Designing a minibinder against a DUF3562 protein

The target is a DUF3562 domain-containing protein from Microbacteriaceae, possibly just one domain of it. The site is a loop and an adjoining helix, with hydrophobic side chains flanked by charged ones.

Target sequence: MTTDVSDEDIIQQVTGRLVEKNPTVAQPEIEALVREEFAGLAGRPVHDYLSVLTERAVKKRIKKGSAG

Starting binder, 78 residues: SLKDELVDRVIESELVILELIEFYGVKIPKKDEKNLRRSKRNTIRIAKKDDLSDDEIKLLKRILSDMTKLYKEIMKNQ

Predicted complex (target, then binder):
Amino acid sequence: MTTDVSDEDIIQQVTGRLVEKNPTVAQPEIEALVREEFAGLAGRPVHDYLSVLTERAVKKRIKKGSAG
Amino acid sequence: SLKDELVDRVIESELVILELIEFYGVKIPKKDEKNLRRSKRNTIRIAKKDDLSDDEIKLLKRILSDMTKLYKEIMKNQ
Repeated sequence: MTTDVSDEDIIQQVTGRLVEKNPTVAQPEIEALVREEFAGLAGRPVHDYLSVLTERAVKKRIKKGSAG
Repeated sequence: SLKDELVDRVIESELVILELIEFYGVKIPKKDEKNLRRSKRNTIRIAKKDDLSDDEIKLLKRILSDMTKLYKEIMKNQ
């Protein structure tokens, strides 16, 4: 991260929003998904997209997992 | 959803071009560079929303078309 917002800050902000929106999913589970999706985006020229792409990807995984 | 799929396709189309510029050193005309920057800004704004208006959907479709044309021009000139 070359800005004032660190990778960890992004991960925690996304995790926090997803926890609020998905109260039936445990925070450690959401955080693990966020870290996984964030890591998959690292190294691409995606810095401006990191927060929104990570959140969207985890949101989709949560919806798939909770559809049952 | 179809709307979520459209957003994802637009983002990916923008990222492919950005990777060509940053990683492969591709040069594009200044007008296309401005359009890419504007398109990225609009796409990120729209992608944060839970619900999209018809105008936003139309804008995303135009951006996807623009990025597709730009990609083809890049590949033609390589």

At the outset, the binder's first two helices cover target Tyr49, Val52 and Leu53, with salt bridges to target Arg44, Asp48, Arg56 and Lys60. All structures and binding changes here are computed, not measured at the bench. Each candidate is compared with the parent sequence, meaning the best design so far.

I checked E12D in silico, and it looks like a wash. Neither glutamate nor the shorter aspartate makes a steady target contact from this spot on binder helix 1, which probably explains the indifference. The parent sequence stays.

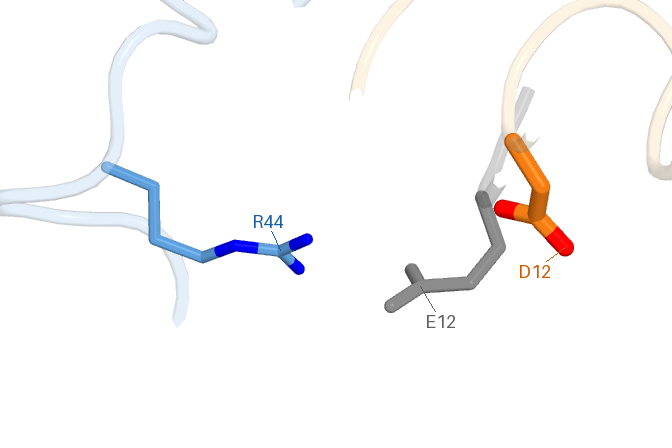
E12D near target Arg44, with the old side chain in gray, the new one in orange and the target in blue. The close-ups each come from a single predicted structure, whose polar contacts are dashed; the description keeps to bonds found in a majority of the models.

With E12P, K48L and D50N in place, predicted binding is far weaker than for the parent sequence. Binder Lys48 had rested against target Val52 and binder Asp50 had grazed target Lys59, but this candidate cannot be placed reliably. Proline may disrupt helix 1, since it lacks a backbone hydrogen bond donor, though its effect isn't isolated.

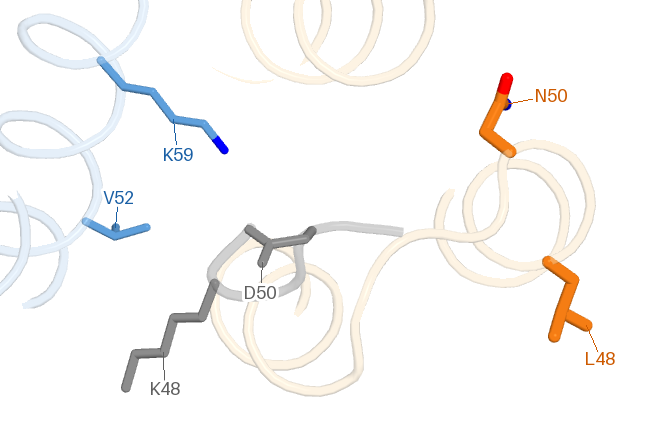
D50N and K48L laid onto the earlier design's pose, with target Val52 and Lys59.

The E14I, E19D and E22K variant is one to drop, as it is predicted to bind far worse. In the parent sequence, binder Glu14 hydrogen bonds to target Tyr49, binder Glu19 pairs with target Arg44, and binder Glu22 touches target Pro45. No dependable complex emerges afterward. Isoleucine cannot supply that hydrogen bond, and aspartate may fall short of the arginine.

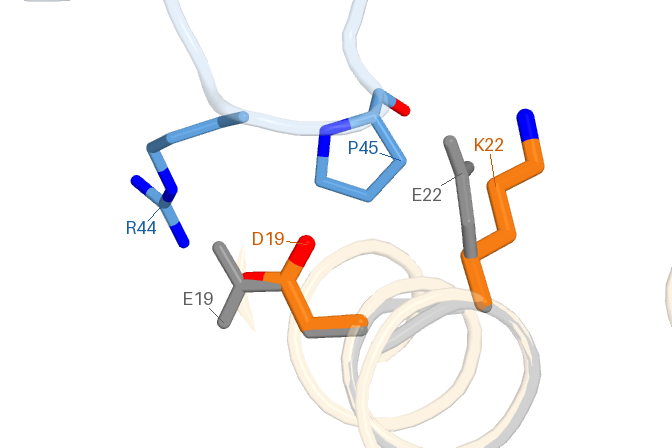
E19D and E22K laid onto the earlier design's pose, with target Arg44 and Pro45.

Once I44H is in the sequence, affinity is expected to be higher. On binder helix 2, Ile44 simply lay against target Asp48 and Tyr49. Histidine keeps the tyrosine contact, reaches target Val52 and hydrogen bonds to the backbone of target Asp48. The added packing, the hydrogen bond or both could account for the gain. This becomes the parent sequence.

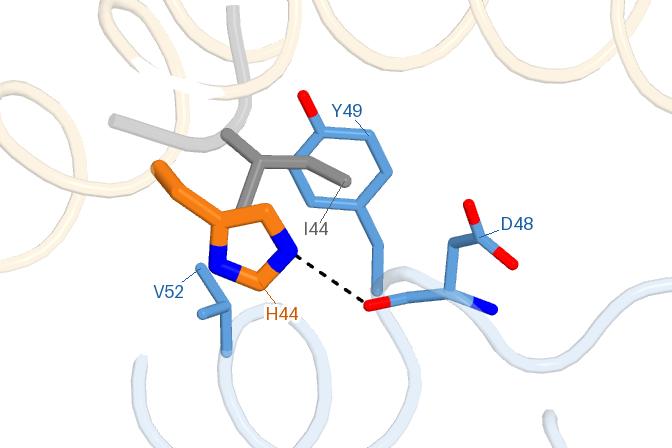
I44H with target Asp48, Tyr49 and Val52.

I'd call E14W, L15I and L18F together a heavy loser for predicted binding. Binder Glu14 and Leu15 had both met target Tyr49, with binder Leu18 against target Asp48, and the candidate has no trustworthy docking. Two new aromatic rings may crowd the target loop, but I can't pin the loss on one mutation.

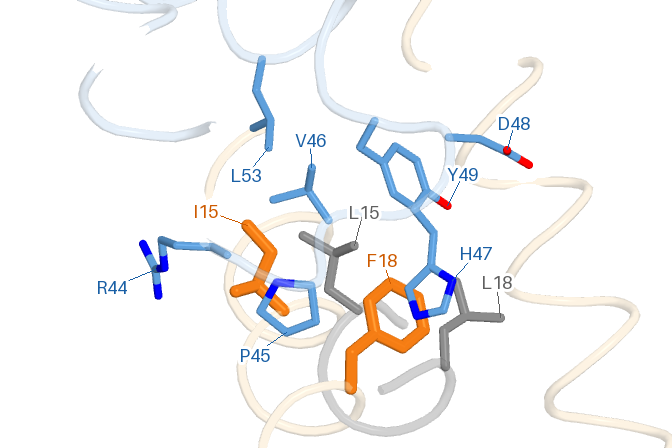
L15I and L18F with the target stretch from Arg44 to Tyr49, plus Leu53.

Seemingly, the L15I, A47G and K48Y variant has higher modelled affinity than the parent sequence. Binder residue 15 keeps target Tyr49 and trades target Arg44 for Val46, while binder residue 47 retains its backbone hydrogen bond to target Arg56. Where binder Lys48 touched only target Val52, tyrosine lies across target Ser51, Val52 and Glu55, hydrogen bonding to the serine and to the valine's backbone.

A broad ring with a polar tip suits that partly polar helix face, so I suspect the tyrosine, although it isn't tested alone. All three mutations carry forward.

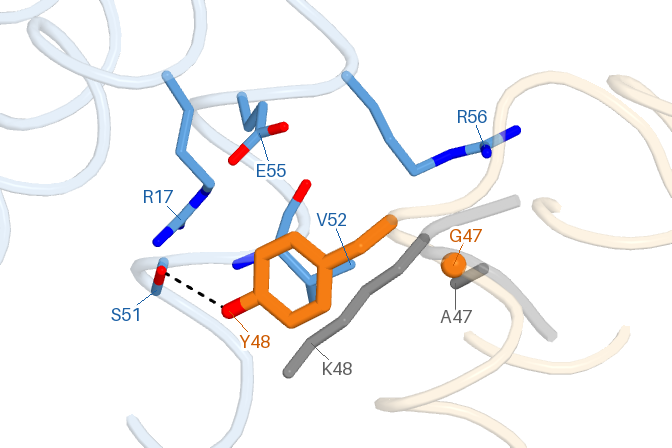
K48Y and A47G with target Arg17, Ser51, Val52, Glu55 and Arg56.

Checked in silico, L18Q with H44I and Y48K looks like a major downgrade. Binder Leu18 had covered target Val46 and Tyr49, whereas glutamine finds no lasting partner. Binder Ile44 still packs but gives up histidine's hydrogen bond, and binder Lys48 loses target Glu55 while picking up target Arg17 and Lys21. Those new contacts apparently don't make up for what is removed, so the parent sequence stands.

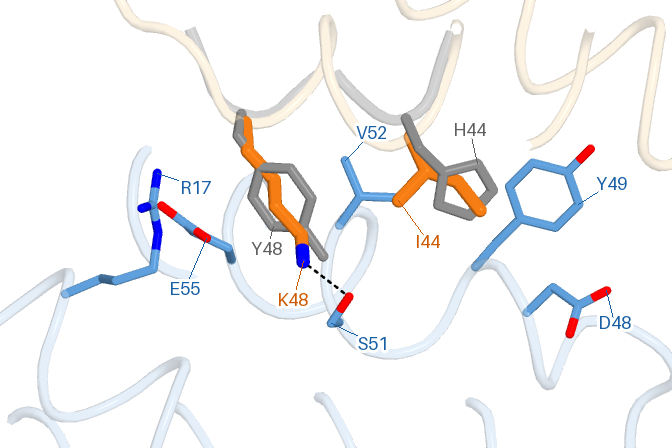
Y48K and H44I with target Arg17, Asp48, Tyr49, Ser51, Val52 and Glu55.

With E22K, Y48H and D50S in place, computed binding is much weaker. Binder Lys22 turns a like-charge encounter with target Asp48 into a salt bridge, which sounds helpful. However, binder His48 loses target Ser51 despite hydrogen bonding elsewhere, and serine in the binder's loop gives up Asp50's salt bridges to target Lys21 and Lys59. Those losses plausibly outweigh the new pair.

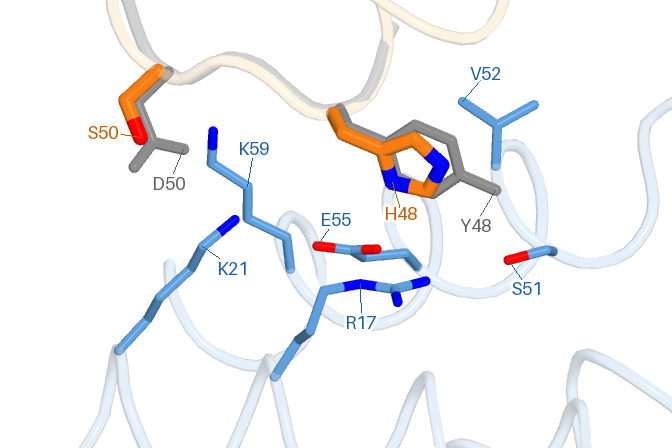
Y48H and D50S with target residues including Lys21, Ser51, Glu55 and Lys59.

The D8E, K40E and G47T variant is a drop, with far worse predicted binding and no reliable bound structure. Binder Lys40 had paired with target Asp48, so glutamate there would put acid against acid. That is my main suspect, but binder Asp8 and Gly47 both held target Arg56, and changing them could contribute.

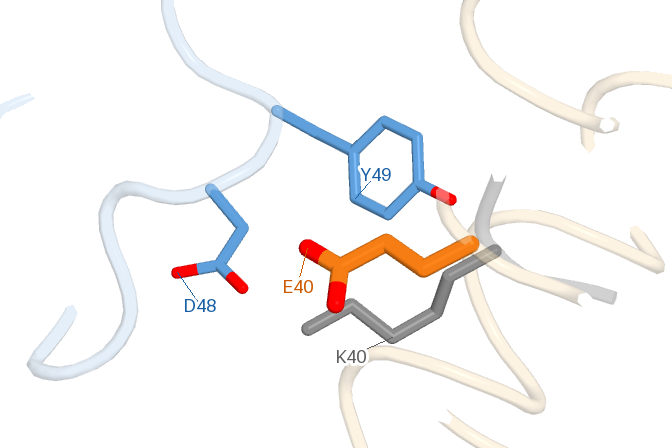
K40E with target Asp48 and Tyr49.

Once D8E alone is in the sequence, expected affinity is lower. Like the aspartate it replaces, binder Glu8 forms salt bridges with target Arg56 and Lys60, so the contacts don't explain the decline. Perhaps the longer, more flexible side chain costs more to hold in place. The binder keeps Asp8.

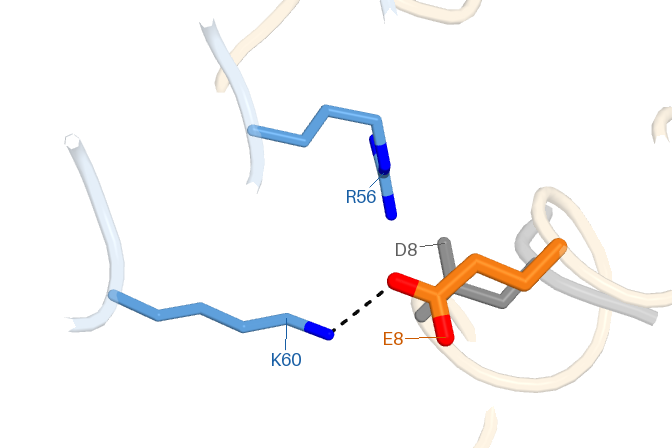
D8E with target Arg56 and Lys60.

I'd call the combination of D8N, I11V and F23M a big loser for modelled binding, and its placement is uncertain. Asparagine removes the charge that binder Asp8 offered target Arg56 and Lys60. Valine shortens binder Ile11, which sat against target Tyr49 and Leu53, while binder Phe23 had only brushed target Pro45. The first two changes seem the likelier causes.

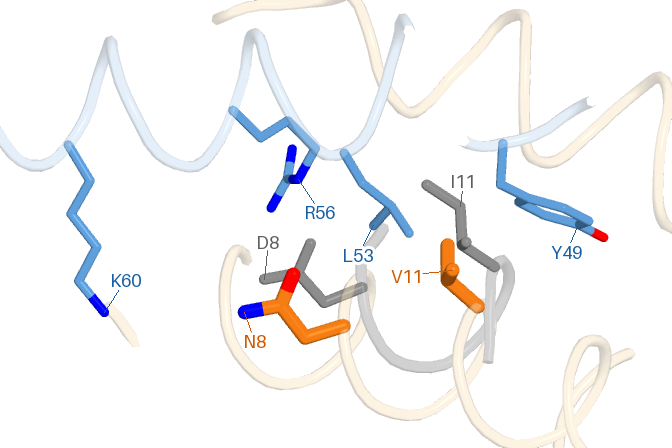
I11V and D8N with target Tyr49, Leu53, Arg56 and Lys60.

Seemingly, the E22I variant's predicted affinity is about the same as the parent sequence's. Binder Glu22 sits near the like charge of target Asp48, and isoleucine removes that but only skims target Val46. The repulsion may cost little at this edge of the interface. The mutation isn't kept.

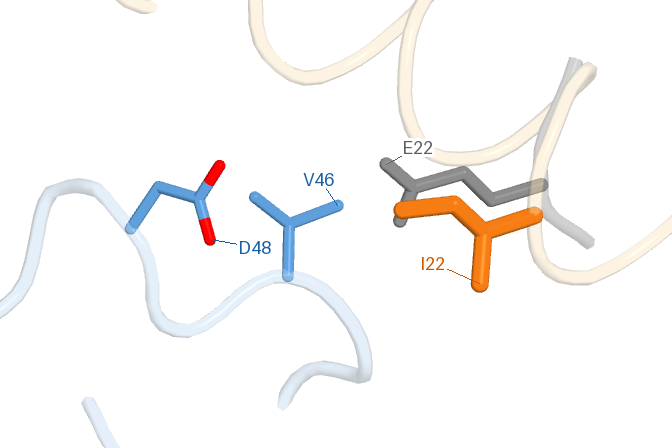
E22I with target Val46 and Asp48.

I checked I11L, H44F and Y48F in silico, and the set looks like a severe downgrade, with no credible binding arrangement. Phenylalanine cannot reproduce the side-chain hydrogen bonds from binder His44 to the target Asp48 backbone or from binder Tyr48 to target Ser51. Leucine also shifts the branching of binder residue 11 beside target Tyr49 and Leu53. Any of these could matter.

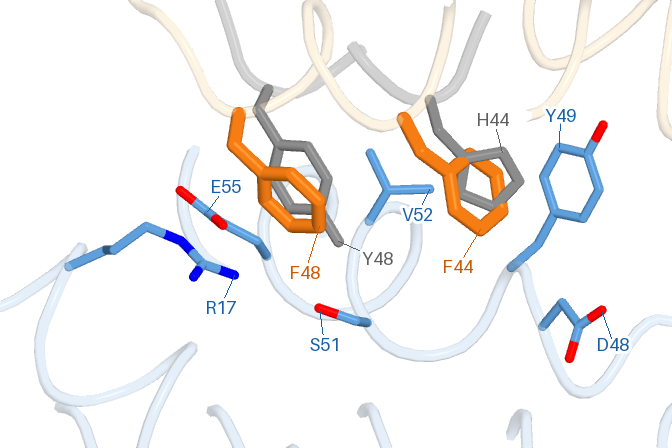
Y48F and H44F with target Arg17, Asp48, Tyr49, Ser51, Val52 and Glu55.

With R41K in place, predicted binding is about the same as for the parent sequence. This position on binder helix 2 has no persistent target contact before or after, and its charge is preserved, so little change makes sense. Arginine stays.

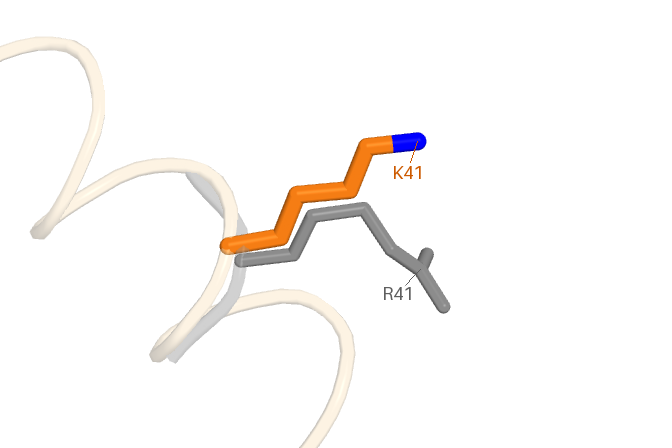
R41K, with no target residue close enough to be drawn.

The I11W variant is a drop, as it is modelled to bind far worse. Binder Ile11 nestles against target Tyr49 and Leu53, and with tryptophan the complex cannot be modelled with confidence. Here a single mutation is responsible, and my reading is that the indole is too bulky for the middle of the interface.

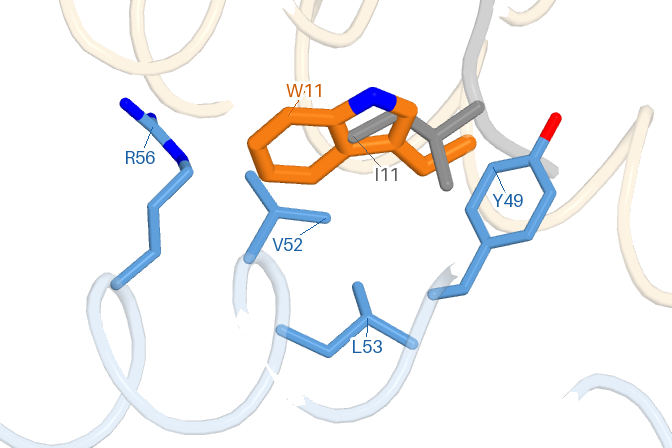
I11W with target Tyr49, Val52, Leu53 and Arg56.

Once K3E, H44I and K61S are in the sequence, affinity is predicted to be higher, and all three are kept. Binder residues 3 and 61, on helices 1 and 3, make no steady target contact in either form. Binder Ile44 gives up histidine's hydrogen bond to the target Asp48 backbone, keeps target Tyr49 and adds target Val52. Binder Glu14 and Lys40 also settle against that tyrosine.

Histidine beat isoleucine earlier, so the preference may depend on neighbors that have since changed. Alternatively, removing two lysines may help against a site rich in positive charge. This candidate doesn't separate those explanations.

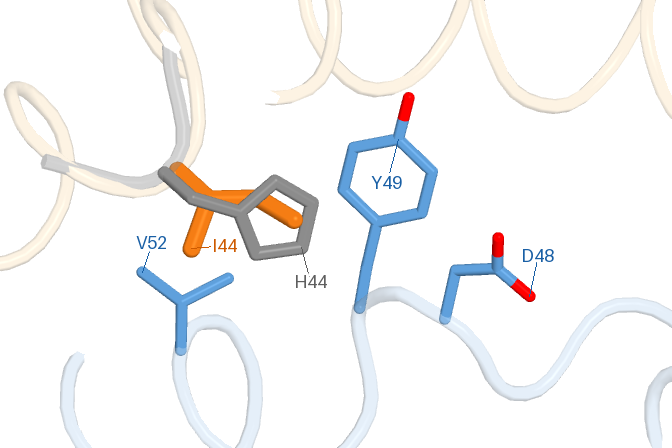
H44I with target Asp48, Tyr49 and Val52.

That candidate is the best overall. It carries K3E, L15I, A47G, K48Y and K61S, has a confidently modelled interface, and is predicted to bind far better than the starting design.

Final sequence: SLEDELVDRVIESEIVILELIEFYGVKIPKKDEKNLRRSKRNTIRIGYKDDLSDDEIKLLSRILSDMTKLYKEIMKNQ

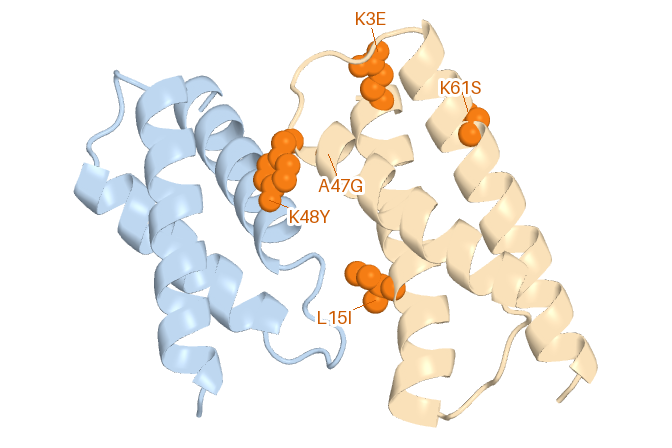
The final complex, with the target in pale blue, the binder in pale orange and side chains that differ from the start as orange spheres.

For this target, the predictions favor medium-sized aliphatic side chains around its Val46, Tyr49, Val52 and Leu53, supplied by binder Ile11, Ile15, Leu18 and Ile44. Histidine also suits binder position 44 in some backgrounds. At binder position 48, they favor tyrosine, which both packs and hydrogen bonds along the target helix, although that evidence comes from combined mutations.

Around that center, the favored design matches polar partners. Binder Asp4 and Asp8 meet target Arg56, with Asp8 also reaching target Lys60. Binder Glu12 and Glu19 pair with target Arg44, binder Lys40 with target Asp48, and binder Asp50 with target Lys59, while binder Glu14 hydrogen bonds to target Tyr49.

The clearest things the predictions argue against are tryptophan at binder position 11 and a longer acid at position 8. More tentatively, they disfavor proline in helix 1, large aromatics at binder positions 14 and 18, a polar residue at 18, replacing Tyr48, and removing or reversing the binder's charges at 8, 40 and 50.